Target, a DsbA family protein: MEKIKMMKWPDIMHLLTDIRSILMLMCMFWVMPGQAREYVADKDYFELPDTVTGVPDVLSYFSFNCPHCYYFEMKSNINNFIVASLPNGTTFERYHASRIGASGRDLTRAWAVAVFLHKQTEMTPILFRAMQQSHSVQSETDLQKLFIDQGISVDKIKTLWNSTEITASVNRQDRLAEQLGLRFVPAFFVRGKYLVNNMALDISTDESFEKDYAGVIQYLLNKKPAVAGNASGAHP

Starting minibinder: SKLYNIMKEILEIFNGLEDLDEKYAIMQEAKKQAKKAGNKQLERLMQLALDFWNEGDIEFGQAAFAHYIEEFQFYEDLAQ

Computed backbone of the complex, before any changes:
Amino acid sequence: MEKIKMMKWPDIMHLLTDIRSILMLMCMFWVMPGQAREYVADKDYFELPDTVTGVPDVLSYFSFNCPHCYYFEMKSNINNFIVASLPNGTTFERYHASRIGASGRDLTRAWAVAVFLHKQTEMTPILFRAMQQSHSVQSETDLQKLFIDQGISVDKIKTLWNSTEITASVNRQDRLAEQLGLRFVPAFFVRGKYLVNNMALDISTDESFEKDYAGVIQYLLNKKPAVAGNASGAHP
Amino acid sequence: SKLYNIMKEILEIFNGLEDLDEKYAIMQEAKKQAKKAGNKQLERLMQLALDFWNEGDIEFGQAAFAHYIEEFQFYEDLAQ
Repeated sequence: MEKIKMMKWPDIMHLLTDIRSILMLMCMFWVMPGQAREYVADKDYFELPDTVTGVPDVLSYFSFNCPHCYYFEMKSNINNFIVASLPNGTTFERYHASRIGASGRDLTRAWAVAVFLHKQTEMTPILFRAMQQSHSVQSETDLQKLFIDQGISVDKIKTLWNSTEITASVNRQDRLAEQLGLRFVPAFFVRGKYLVNNMALDISTDESFEKDYAGVIQYLLNKKPAVAGNASGAHP
Repeated sequence: SKLYNIMKEILEIFNGLEDLDEKYAIMQEAKKQAKKAGNKQLERLMQLALDFWNEGDIEFGQAAFAHYIEEFQFYEDLAQ
């Protein structure tokens, strides 16, 4: 009788201890941040030779002539996912690369106009289709017509197209591309210092790729400069 | 790398071809080589180029194919 009662009490205490351990493990999983995988220099991203100042925290370059950029924008949710994942207060801009394909600088001007008019949502798919599906752009006039077809008056487009504001935007986009050493698109630059390696990220699915892309950008936004003692210890 | 040199040769052959059936076969060979090398990223990009071609945009599929190989080579060069 007493042996059974005493076994009951130690068994209850052991059971309560087991439940606490399970609950603490479950809490560790629930509190565990959604950590990105470990990102490796010269594999997942590259450090630029010099830090470029006066750039947004995250700066993407694309081209309306770029097939991979078409995929990012037209066939996936990657660009939208990356932008939505940025921490509050992170500055972000999207610039056009003038040196990629036909009419490249004219397309940078069309992009600058779309940004000035706040028509990026409407004009992005129109410009991508015009360049990569219908091949309907042979001149600057053809680009201007795409805006006129969206309800922008002829007089407004003609005045805006060569305005000081638009020309300054084109020159800034081209100048920063050169300073960043831009050679391929799509490109994401972080803090004017890092370039993401598109070819190293997890492309198993569109979802895995957009999460990995957002993860490496978050890592690079928070990356501390190398400490002299730490750099010493890292080199053989 | 082996894959880098294979893709360089494939792209050189591709750019020298005019026959569309031969171009498509070379694009399929590029995917096969990426798969054999275990490069899942490049294998998927080769399939995307083939998908564009198969959906009826043969010119865009060819442009995508060349772009993806050059993108692979660019990042391999940076990693060296």

All structures and effects on binding described here come from computational prediction, and none was measured in the lab.

## Mutant 1: A66S

With A66S, predicted binding stays about where it was. Neither alanine nor serine at this helix 4 position makes a lasting contact with the target. The starting design remains the parent sequence, which changes only when a mutant improves on it.

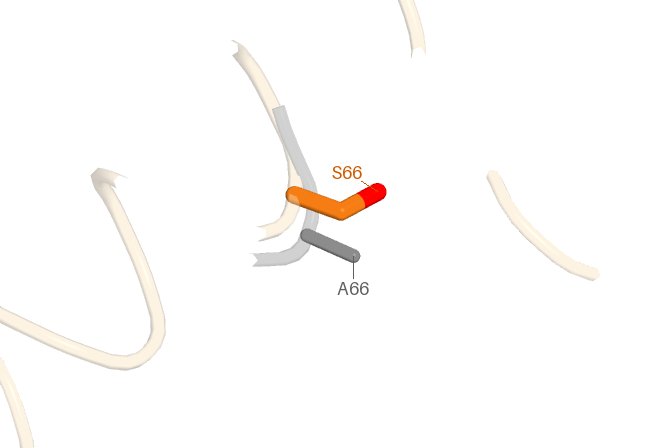
A66S, with no target residue near enough to draw; close-ups show old side chains in gray, new ones in orange and target residues in blue. Throughout, dashed lines are the polar contacts of just the one model drawn; the text counts only contacts that most of the models share.

## Mutant 2: D57P/F60W/E71R

Modelling places D57P/F60W/E71R far below the parent sequence. Originally, binder loop residue D57 grazes target Q133, binder F60 rests against target P67, Y70 and Q132, and binder E71 hydrogen-bonds to target H68 and N198. The mutant cannot be placed reliably on the target. Reversing the charge at 71 is a plausible cause, but the mutations cannot be judged separately.

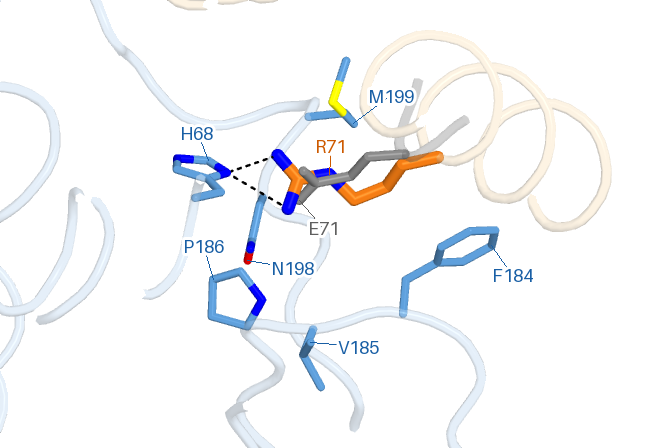
E71R beside target H68, F184, N198 and M199.

## Mutant 3: L78N

The L78N binder is predicted to grip the target far less tightly. Both side chains touch target F46 from the end of helix 4, but a polar amide is probably a poor substitute for leucine against an aromatic ring.

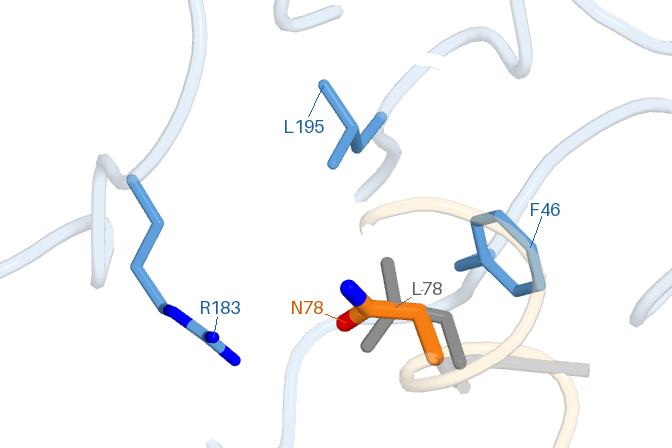
L78N with target F46, R183 and L195.

## Mutant 4: A79N

Where A79N is made, computed affinity slips. This neighboring binder position also meets target F46 before and after. Again, the likely cost is partly burying an amide against a surface that cannot satisfy its hydrogen bonds.

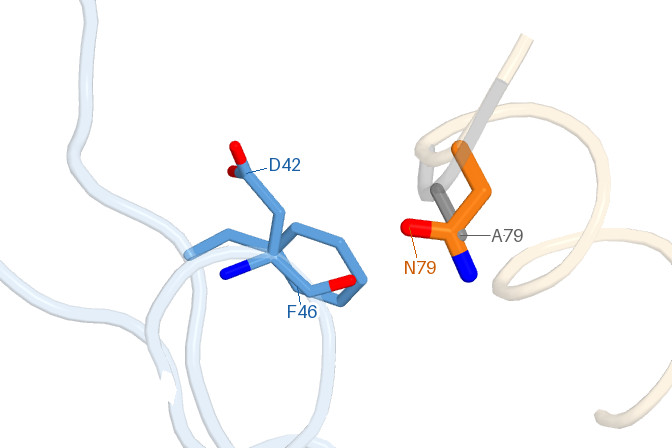
A79N near target D42 and F46.

## Mutant 5: K2I/Q41A/F72Y

When it comes to K2I/Q41A/F72Y, predicted binding gets better, and this becomes the parent sequence. Binder position 2, in helix 1, has no stable target contact either way. In helix 3, Q41A keeps target M199 but gives up contact with I203 and a hydrogen bond to the L201 backbone. Either ring at binder position 72 lies against target M199. These contacts don't explain the gain, and no single mutation can take the credit.

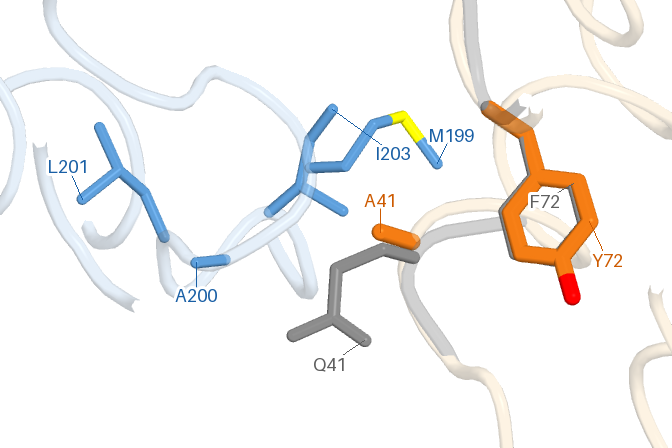
Q41A and F72Y around target M199, L201 and I203.

## Mutant 6: E71W

E71W ranks far below the parent sequence in the prediction. Tryptophan touches target H68, F184, N198 and M199, but glutamate's hydrogen bonds to H68 and N198 disappear. Binder H67 also loses its bond to the target V185 backbone. Target H68 gains a hydrogen bond from binder Y68 while losing contact with binder L45. The bulky indole seems to disrupt a polar network.

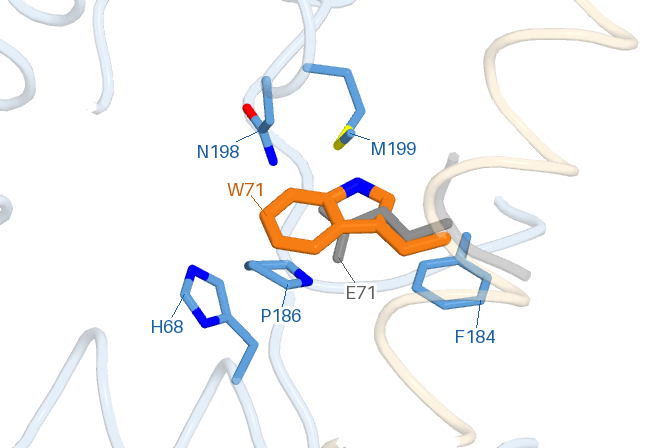
E71W among target H68, F184, N198 and M199.

## Mutant 7: R44K/L78M/A79K

The R44K/L78M/A79K form is expected to hold about as tightly, and is not carried forward. Binder R44, in helix 3, hydrogen-bonds to target Y71 and the I203 backbone and forms a salt bridge with D206; lysine keeps only the packing against I203. Binder M78 and K79 still reach target F46, perhaps through their aliphatic stretches, and binder Y75 gains a hydrogen bond to target N198. Losses and gains may cancel.

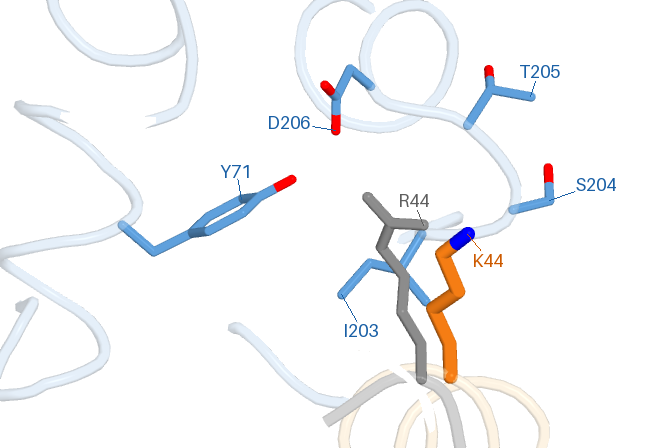
R44K with target Y71, I203 and D206.

## Mutant 8: H67L

With H67L, modelled affinity drops sharply. This helix 4 histidine nestles against target C66, P67 and F184 and hydrogen-bonds to the V185 backbone. Leucine, whose side chain cannot hydrogen-bond, retains only F184. A new bond between binder D57 and target H135 apparently does not compensate.

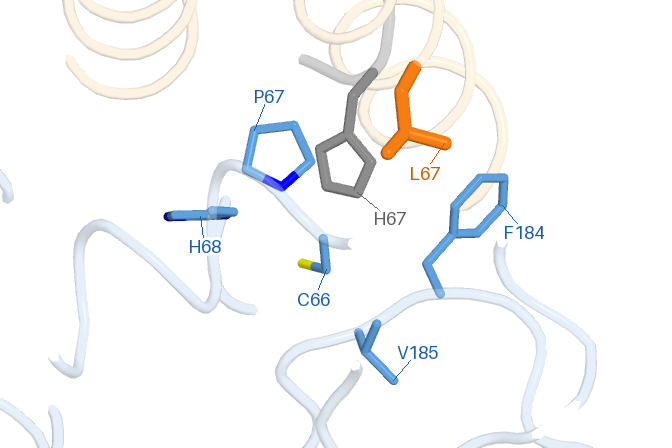
H67L facing target C66, P67, F184 and V185.

## Mutant 9: F60M/F74Y/Y75W

As for F60M/F74Y/Y75W, predicted binding gets worse. Binder M60 keeps phenylalanine's partners, Y74 holds target R183 and F184 but loses L195, and binder W75 adds target L195 and V196. The bond from binder H67 to the target V185 backbone also goes, which may matter, though the blame cannot be divided among these helix 4 mutations.

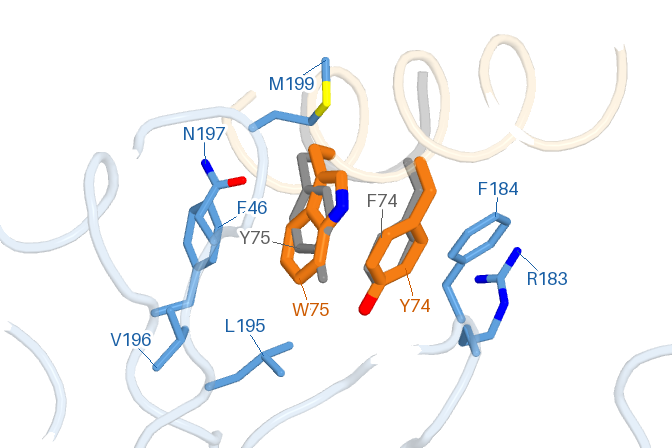
F74Y and Y75W with target F46, R183, F184 and L195.

## Mutant 10: F60S

The calculation puts F60S below the parent sequence. Serine hydrogen-bonds to the target Q132 backbone but gives up the ring's packing against target P67, Y70 and Q132. Covering that patch appears to be worth more than the new bond.

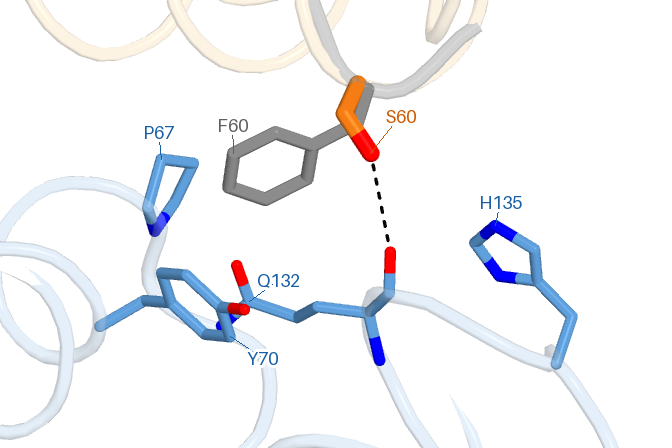
F60S beside target P67, Y70 and Q132.

## Mutant 11: Y75W

On its own, Y75W is predicted to loosen the binder's grip. Tyrosine fits against target F46, N197, N198 and M199. Tryptophan picks up L195 and V196 but loses N198, while binder R44 gains contact with target T205. The larger ring reaches further but presumably fits less well.

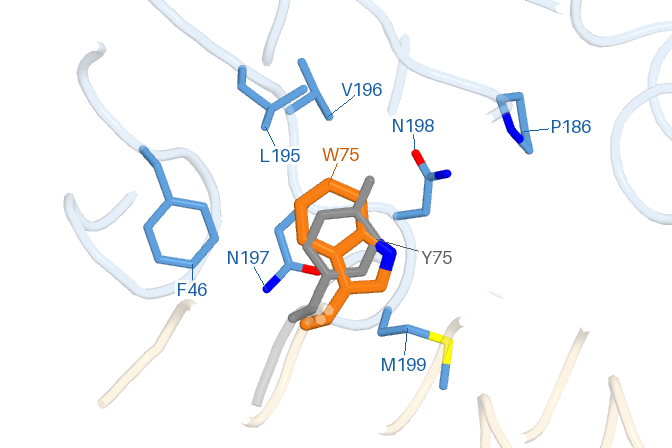
Y75W among target F46, L195, V196 and N198.

## Mutant 12: R44M/E71K/L78I

Where R44M/E71K/L78I is introduced, computed affinity falls steeply. No dependable bound arrangement emerges, so new contacts cannot be read. Methionine cannot reproduce binder R44's polar bonds, isoleucine reshapes the side chain facing target F46, and lysine replaces the carboxylate that engaged target H68 and N198. A positive charge at 71 is again a suspect, without being isolated.

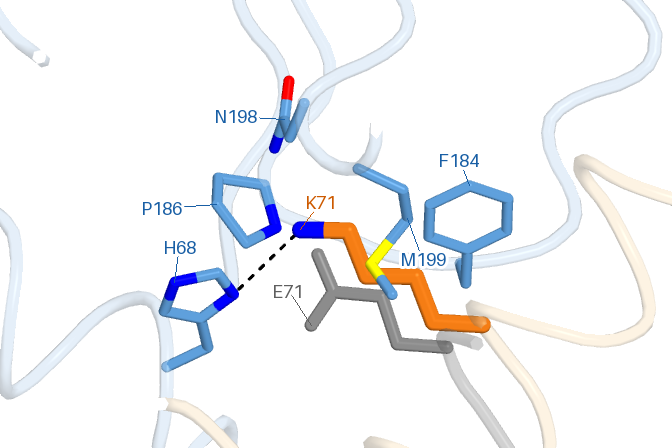
E71K with target H68, F184, N198 and M199.

## Mutant 13: Q73L

With Q73L, predicted binding improves, and the mutation joins the parent sequence. Neither residue at this helix 4 position keeps contact with the target, but nearby binder Y75 gains a hydrogen bond to the target V196 backbone. The effect may be indirect, through the stability or placement of the helix.

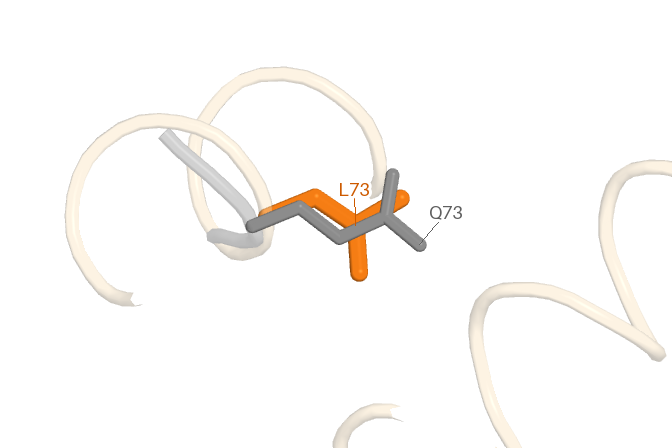
Q73L, with no target residue close enough to show.

## Mutant 14: Y75L

Modelling ranks Y75L far below the parent sequence. Leucine keeps only target M199, losing F46, N197, N198 and the V196 backbone bond. Elsewhere, binder A41 and A64 pick up target I203 and P67 respectively, and binder F52 leaves target Y71. Taken with Y75W, this suggests the site suits tyrosine's particular shape and hydroxyl.

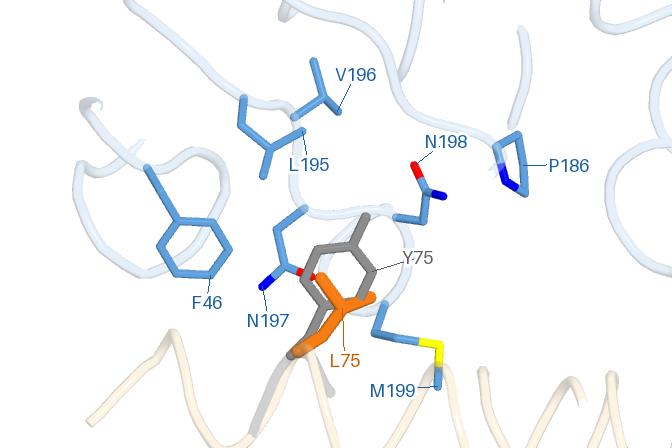
Y75L with target F46, V196, N197, N198 and M199.

## Mutant 15: F52D

The F52D form is predicted to grip more tightly and becomes the parent sequence. In helix 3, phenylalanine leans against target Y71 and K75, whereas aspartate forms a salt bridge with K75. Pairing with the lysine's charge seems more useful here than nonpolar contact.

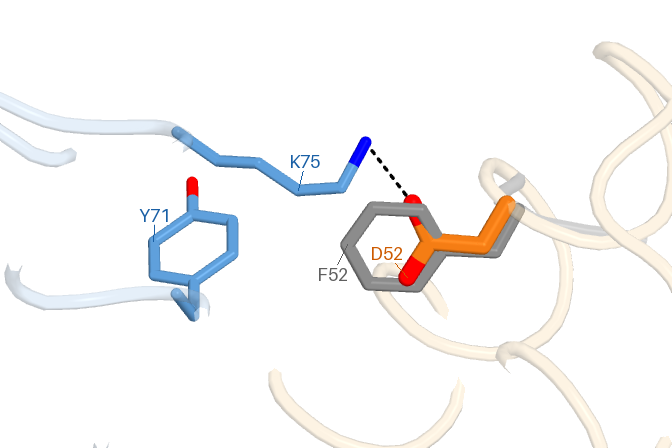
F52D next to target Y71 and K75.

## Mutant 16: Y72F

With Y72F, modelled affinity is essentially preserved, and the parent sequence keeps tyrosine. Both rings contact target M199, so the hydroxyl looks dispensable. This reversion hints that F72Y did not drive mutant 5's gain, although the background has since changed.

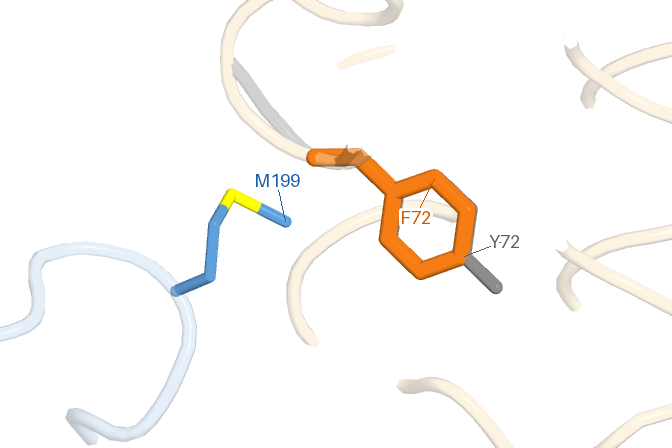
Y72F against target M199.

## Mutant 17: A41P

For A41P, predicted binding stays about the same, so alanine is retained. Proline keeps target M199 and adds I203. Its backbone constraints in helix 3 might offset the extra contact, or that contact may simply matter little.

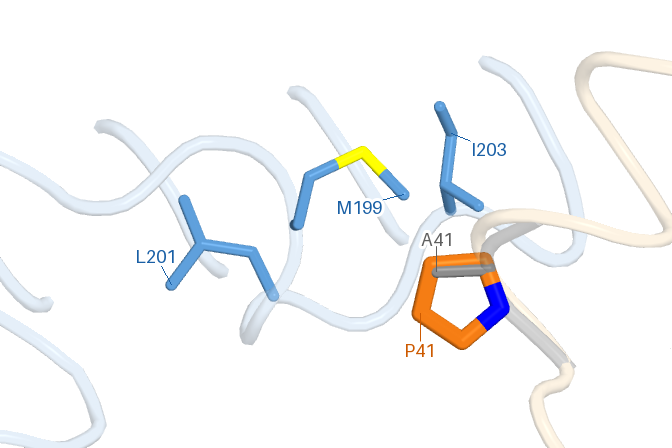
A41P near target M199, L201 and I203.

## The final design and what the predictions favor

The best design is mutant 15, which carries K2I/Q41A/F52D/F72Y/Q73L. It is predicted to bind far better than the start, with a confidently modelled interface.

Final sequence: SILYNIMKEILEIFNGLEDLDEKYAIMQEAKKQAKKAGNKALERLMQLALDDWNEGDIEFGQAAFAHYIEEYLFYEDLAQ

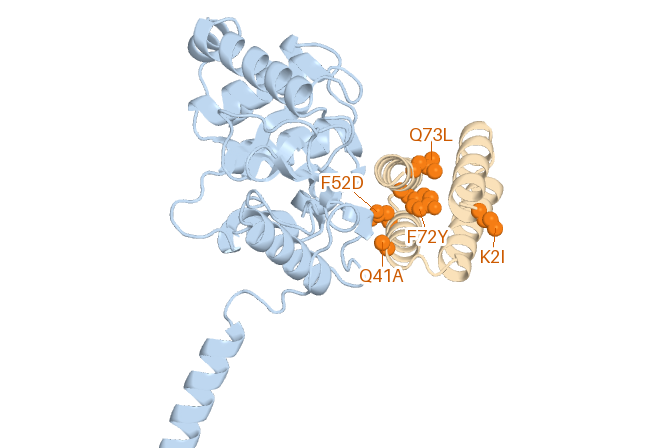
The final complex, with the target pale blue, the binder pale orange and side chains changed from the start as orange spheres.

The predictions favor an interface carried by binder helix 4, with a polar center: histidine at 67 to bond to the target V185 backbone, and glutamate at 71 for target H68 and N198. Around these, they prefer tyrosine at 75 against target F46 and V196 through M199, phenylalanine at 60 over target P67 and Y70, and aliphatic surface at 78 and 79 for target F46. Either phenylalanine or tyrosine serves at 72, and leucine at 73 appears to help indirectly. On helix 3, they favor aspartate at 52 opposite target K75 and accept alanine or proline at 41.

The models argue against leucine at binder positions 67 or 75, tryptophan at 71 or 75, serine at 60, and asparagine at 78 or 79. A positive charge at 71 also looks risky, though it appears only alongside other mutations.